Researcher: The target is the N-terminal domain of an IS110-like transposase from Enterobacteriaceae. Its site combines beta strands with neighbouring helices and loops, and the binder is a 65-residue miniprotein.

The target sequence is MSVSNQRCAGIDVSKSTLDIAISNIAQSFTVPNEDGGFIQILKELKRNETQLILMEASGGLESGVAGYLQSEGFNVVVINPRQARDFARAMGYLDKTDQI

The starting binder is SRALFFFPMFLENVLEAIIYSIRLRRFRVDGKRKNGILYLNFSEEQMKELARIFKEYIKEERERR

A model of the two together, with the target as the first chain:
């Protein structure tokens, strides 16, 4: 029995760019953090039948894309940086790199 | 720092961990909804538990035939 249901995406928010990874797609992509970029994300999310999106809160920089995607009918979920770090550390992504 | 992981893939993994854990009835979403957007409020211990469950999921997916 497969437990895979791969209809989600992660969005990393920066001042000028958004970086997107969609489940079961190895290559992430980058768009501008503005309306033109939001439209590009929408196309890719629809093409891949994505319904659920997670992003990290970034001092309000996430509000534009979060609002846009919510208005387009996507389920938008937000975590804060501490939660992201807790998960990364527990997964082993940050074990040794915190020393550098 | 060499500690670069592909951050959007990482976020996508967090979300998969949540979905998988809820499906197994081992986890419930804790957060607040504002203007239709869900803001999660998980403790450090909850994030550790999600990671443990997700590692099980990854292992099972790798072994599926």
């Amino acid at each position: 029995m497969s437990v895979s249901n791969q209809r989600c995406a992660g969005i990393d928010v920066s001042k000028s760019t958004l970086d997107i990874a969609i489940s079961n797609i190895a290559q992430s992509f980058t768009v501008p953090n503005e309306d033109g970029g939001f439209i590009q994300i929408l196309k890719e999310l629809k093409r891949n039948e994505t319904q659920l999106i997670l992003m990290e809160a970034s001092g309000g920089l996430e509000s534009g894309v979060a609002g846009y995607l919510q208005s387009e009918g996507f389920n938008v979920v937000v975590i804060n940086p501490r939660q992201a770090r807790d998960f990364a550390r527990a997964m082993g992504y940050l074990d040794k790199t915190d020393q550098i | 720092s060499r500690a670069l992981f592909f951050f959007p893939m990482f976020l996508e993994n967090v979300l998969e961990a949540i979905i998988y854990s809820i499906r197994l009835r081992r986890f419930r979403v804790d957060g607040k909804r504002k203007n239709g957007i869900l803001y999660l409020n998980f403790s450090e211990e909850q994030m550790k538990e999600l990671a443990r469950i997700f590692k099980e999921y990854i292992k099972e997916e790798r072994e599926r035939r």

Modeller: The binder's first helix lies across the target's strands, its second strand pairs with target V76 to V78, and its second helix covers target F87 to M91. All structures and binding changes here are computed, not measured. Each mutant is compared with the baseline, the best design so far.

Researcher: Is the binder's E61->R mutant a stronger binder?

Modeller: No, it's predicted to bind about as well. Neither side chain, on the second helix, keeps steady contact with the target, which may be why reversing the charge matters little.

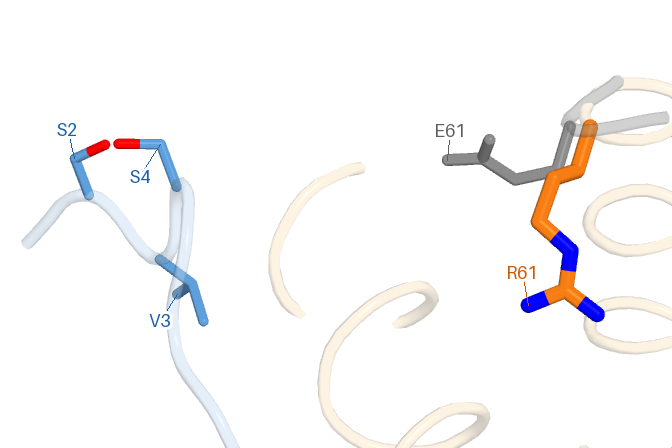
Binder E61->R near target S2, V3 and S4, with the old side chain gray, the new one orange and target residues blue. Dashes in these pictures mark polar contacts in a single prediction; the discussion ignores those that don't recur across predictions.

Researcher: Evaluate L40->M against the baseline.

Modeller: It probably underperforms in the prediction. Both residues on this binder strand touch target V77 and I79 and make backbone hydrogen bonds to V78 and Q83, so the contacts don't explain the loss.

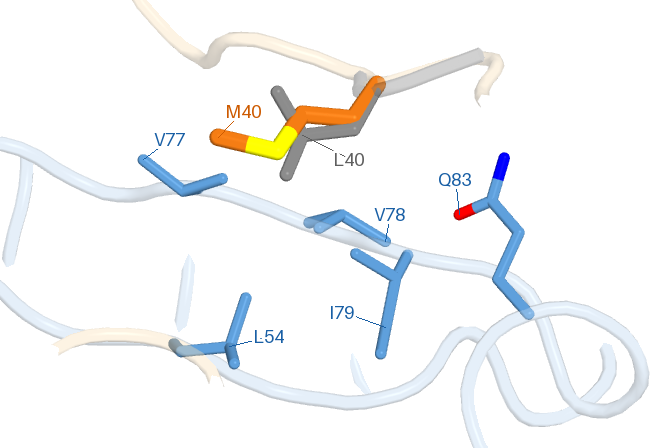
Binder L40->M with target V77, V78, I79 and Q83.

Researcher: What are F5->M, S43->N and E44->K likely to do to binding?

Modeller: Likely nothing, by the prediction. Lysine removes a like-charge pairing with target D86, but binder position 5 loses target L94, and binder F42 loses a hydrogen bond to target Q83. N43 only grazes the target. Gains and losses may cancel.

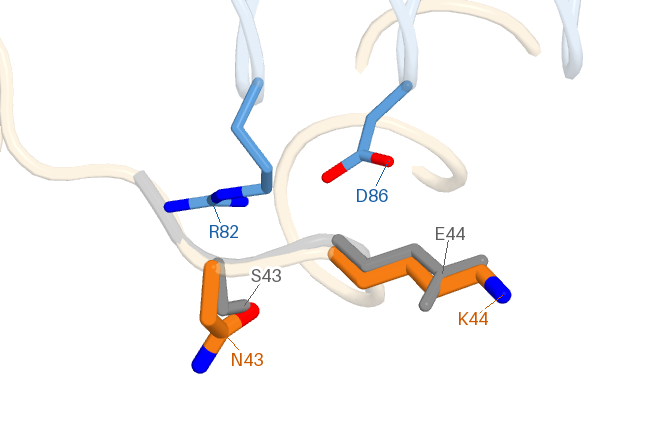
Binder E44->K and S43->N with target R82 and D86.

Researcher: Does combining L40->M, S43->I and E61->R make a stronger binder?

Modeller: No, it's predicted to be weaker. The edited residues' contacts hardly change, though binder Y20 leaves target V3. Methionine is the natural suspect, since it also does worse alone.

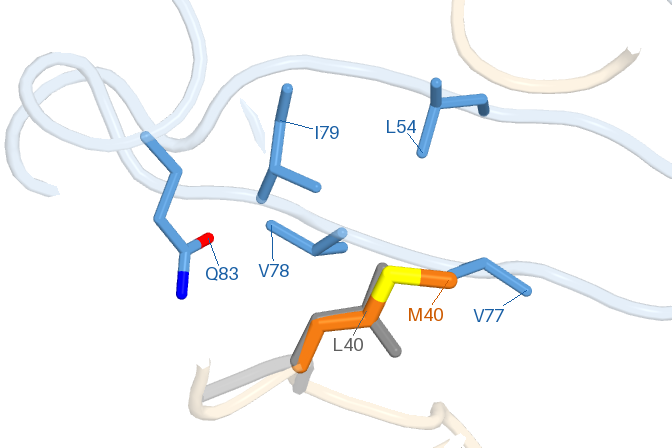
Binder L40->M with target L54, V77, I79 and Q83.

Researcher: How does F7->R with K48->E and I58->L compare?

Modeller: It's predicted to outperform the baseline and replaces it. Binder F7 lies against target D12 and E56, acids that should suit arginine better, although here R7 only brushes target S28. E48 still touches target A90, L58 still skims M91, and binder L4 gains target Y93. No single edit can take the credit.

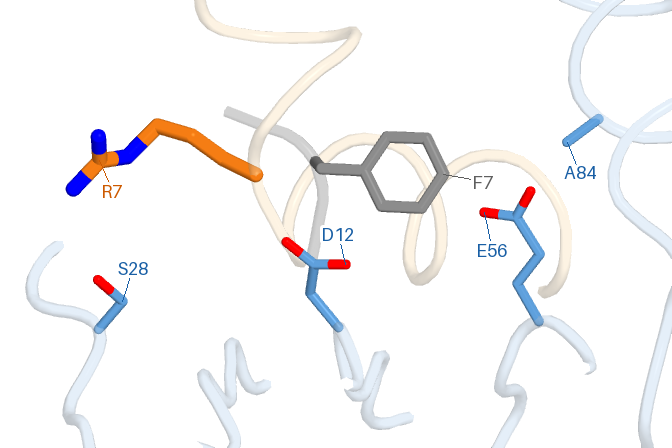
Binder F7->R with target D12, S28 and E56.

Researcher: What's A51->W likely to do?

Modeller: Likely diminish binding sharply, as no reliable bound arrangement is predicted. Binder A51, on the second helix, nestles against target F87, A90 and M91. I infer that there is no room for tryptophan's double ring.

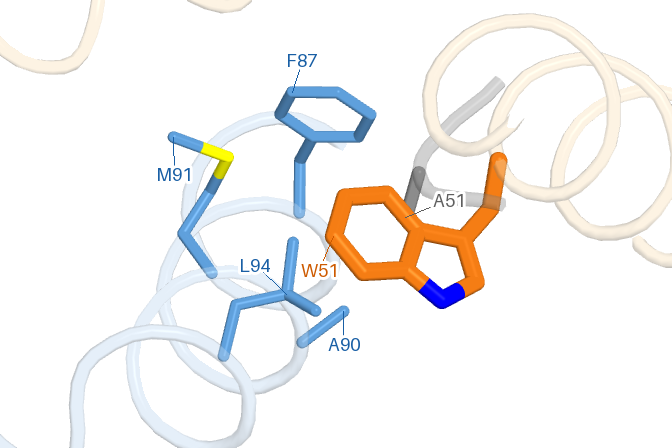
Binder A51->W with target F87, A90 and M91.

Researcher: Is the L15->A mutant stronger?

Modeller: Yes, it's predicted to be stronger, and becomes the baseline. This first-helix position keeps target C8 and L52 but gives up I53 and L54. Meanwhile binder E12 gains target A21 and a hydrogen bond to S23. The smaller side chain may let the helix settle better against the strands.

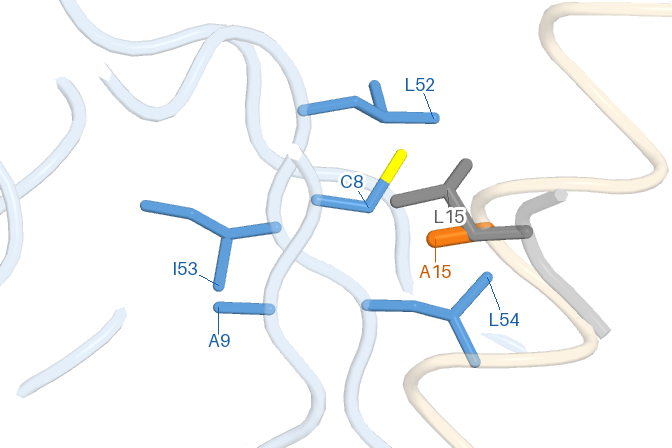
Binder L15->A with target C8, L52, I53 and L54.

Researcher: Evaluate F5->V, A17->F and A51->M together.

Modeller: They're predicted to underperform badly, and the binder shifts on the target. Binder position 5 loses target Y93, F17 keeps target F87, and M51 retains F87 but loses A90 and M91. Crowding at 51 would fit the tryptophan result, though the other edits may contribute.

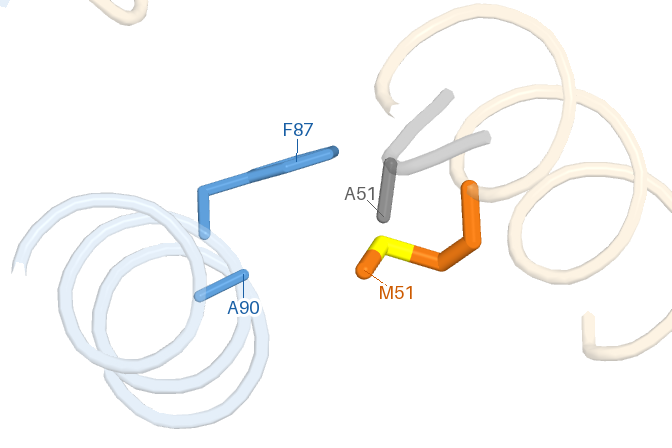
Binder A51->M with target F87 and A90, the old binder laid onto the new pose.

Researcher: What would A3->K, I37->K and E60->Q do?

Modeller: Likely diminish binding, the prediction says. Binder I37, on the pairing strand, touches target A66, Q70 and V76. Lysine loses Q70 and puts a charge beside the two nonpolar residues, a plausible cost despite a new hydrogen bond from binder G36 to Q70. Positions 3 and 60 are peripheral, but their effects aren't separated.

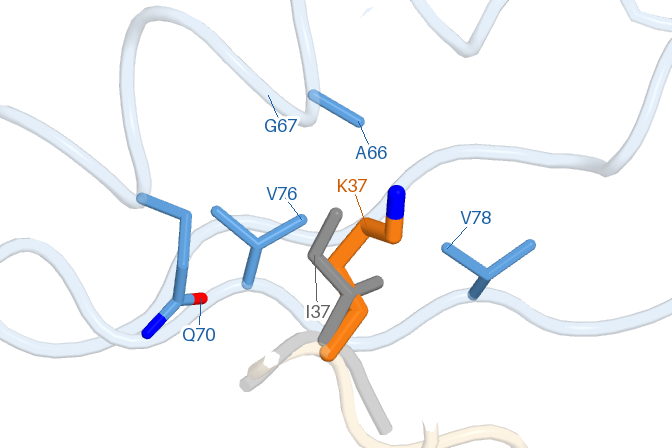
Binder I37->K with target A66, Q70 and V76.

Researcher: Does E12->A make a stronger binder?

Modeller: No, it's expected to bind about as well. Binder E12 touches target C8, A9 and A21 and hydrogen-bonds to S23, while alanine keeps only A9. That bond seems dispensable, perhaps because binder E16 now meets S23.

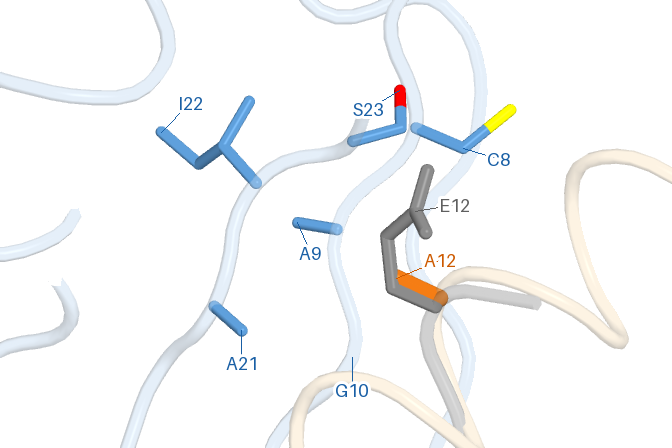
Binder E12->A with target C8, A9, A21 and S23.

Researcher: How do P8->V, Y20->P and F54->L compare with the baseline?

Modeller: They're predicted to fall far below it, with no dependable placement on the target. In the baseline, binder P8 touches target D12 and D19 to A21, Y20 touches V3, and F54 touches F87 and M91. Proline at 20 could disrupt the first helix, but any of the edits may share the blame.

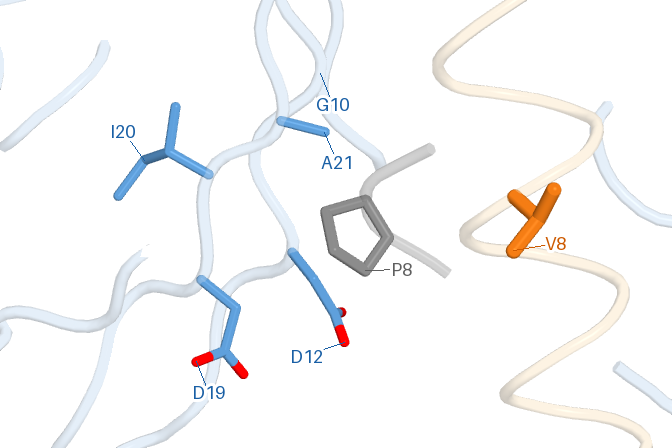
Binder P8->V with target D12, D19, I20 and A21, the mutant laid onto the earlier design's pose.

Researcher: What are E12->A, E16->F and L40->P likely to do?

Modeller: Likely enhance predicted binding, so all three enter the baseline. Binder F16 adds target V3 to its C8 contact, giving those nonpolar residues an aromatic partner. P40 lacks a backbone NH and loses the hydrogen bond to target V78, yet keeps V77, I79 and the bond to Q83. A12 again touches only target A9. Since that edit is neutral alone, the gain probably involves F16, P40 or the combination.

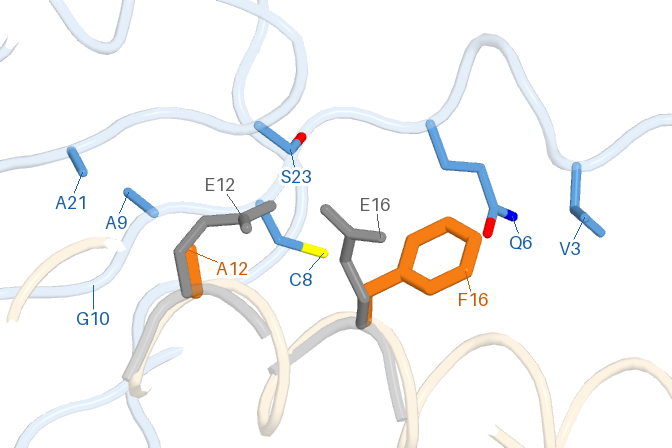
Binder E12->A and E16->F with target V3, C8, A9 and S23.

Researcher: Is the mutant with I19->F, E49->R and K55->M stronger?

Modeller: No, predicted binding is about the same. Binder F19 adds target Q6 and Q51, but binder A15 loses its contacts. M55 keeps target M91 while dropping lysine's hydrogen bond to the A90 backbone. Position 49 has no steady target contact either way.

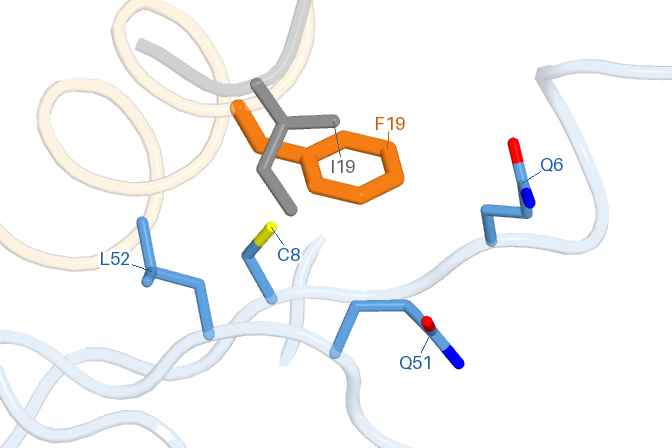
Binder I19->F with target Q6, C8, Q51 and L52.

Researcher: Evaluate P8->V alone.

Modeller: It probably underperforms the baseline in the prediction. Valine touches the same target residues, D12 and D19 to A21, while binder F5 and F6 trade partners. Proline's rigid ring may help shape the start of the first helix.

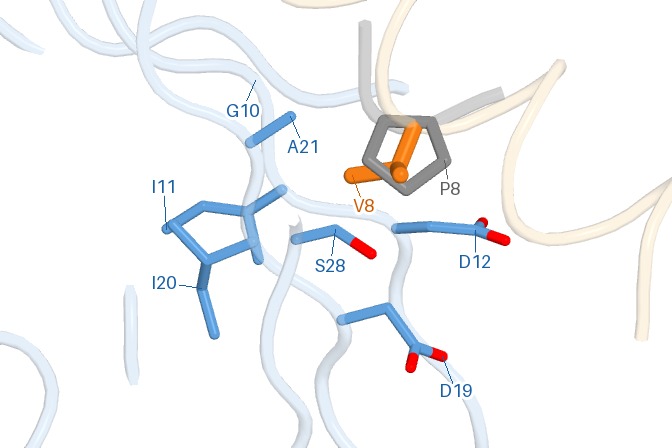
Binder P8->V with target D12, D19, I20 and A21.

Researcher: What's I19->F likely to do by itself?

Modeller: Likely nothing to predicted binding. The ring reaches target Q6 and Q51 but leaves L52, and binder A15 again loses target C8, L52 and L54. The extra bulk seems to move contact around without improving it.

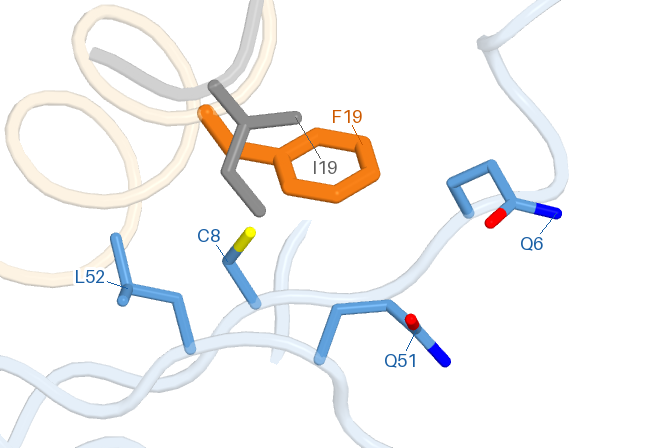
Binder I19->F with target Q6, C8, Q51 and L52.

Researcher: Is the R23->N mutant a stronger binder?

Modeller: No, it's modelled as binding about as well. This first-helix position trades contact with target V3 for a hydrogen bond to Q6, apparently an even exchange.

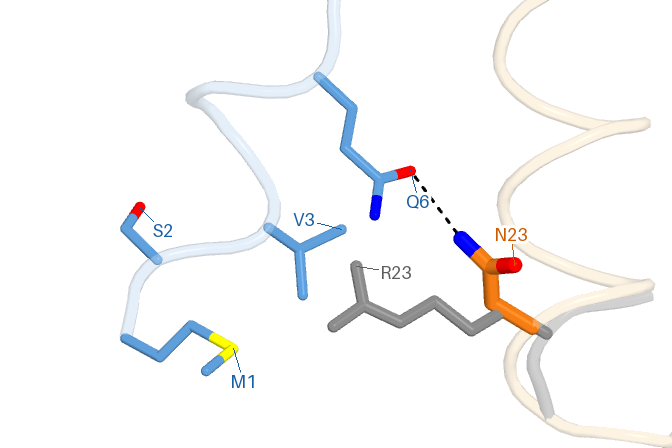
Binder R23->N with target V3 and Q6.

Researcher: Evaluate R7->N, P8->Y and L11->I.

Modeller: They're predicted to underperform by a wide margin. In the current baseline, binder R7 forms salt bridges with target D12 and E56, which neutral asparagine cannot. Y8 gains a hydrogen bond to target S28 but loses D12 and I20, and I11 also loses D12. Abandoning this acidic patch is a plausible cause, though the edits aren't separated.

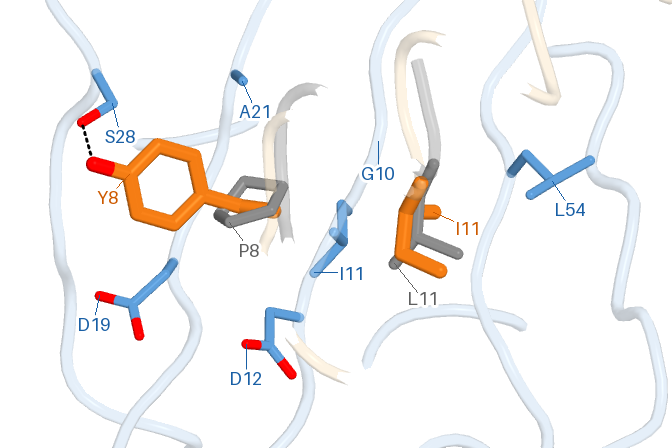
Binder P8->Y and L11->I with target G10, D12, S28 and L54.

Researcher: Which design is best overall?

Modeller: The one carrying F7->R, E12->A, L15->A, E16->F, L40->P, K48->E and I58->L. It's predicted to bind far better than the start, with a confidently modelled interface.

Its sequence is SRALFFRPMFLANVAFAIIYSIRLRRFRVDGKRKNGILYPNFSEEQMEELARIFKEYLKEERERR

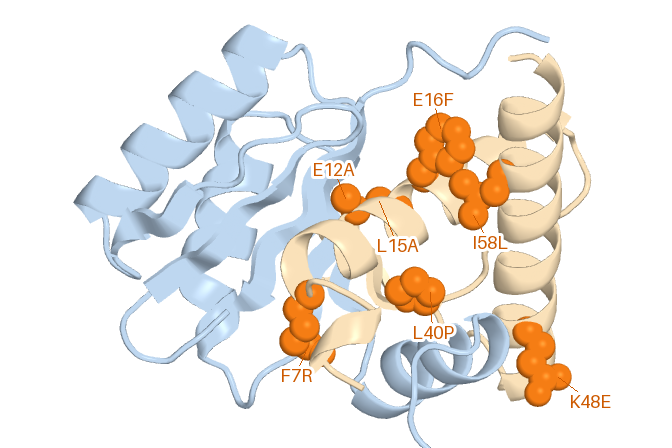
The final complex, with the target pale blue, the binder pale orange and side chains that differ from the start as orange spheres.

Researcher: What does this target want from a binder?

Modeller: The predictions favor a closely fitting, largely nonpolar first helix, with proline at binder position 8, leucine at 11 against target G10 and L54, and small alanine at 15. Arginine at 7, facing target D12 and E56, and phenylalanine at 16, over target V3 and C8, look suitable, though each arrives with other edits.

Binder L38 pairs its backbone with target V76 and V78, flanked by nonpolar I37 and by leucine or proline at 40. Binder F10, V14, M47, L50 and F54 make a hydrophobic cover for target F87, with a small alanine at 51.

The predictions argue against bulk at 51, methionine at 40 and replacing P8, and less certainly against lysine at 37 or proline at 20. The edits tried singly at 12, 19, 23 and 61 make little predicted difference.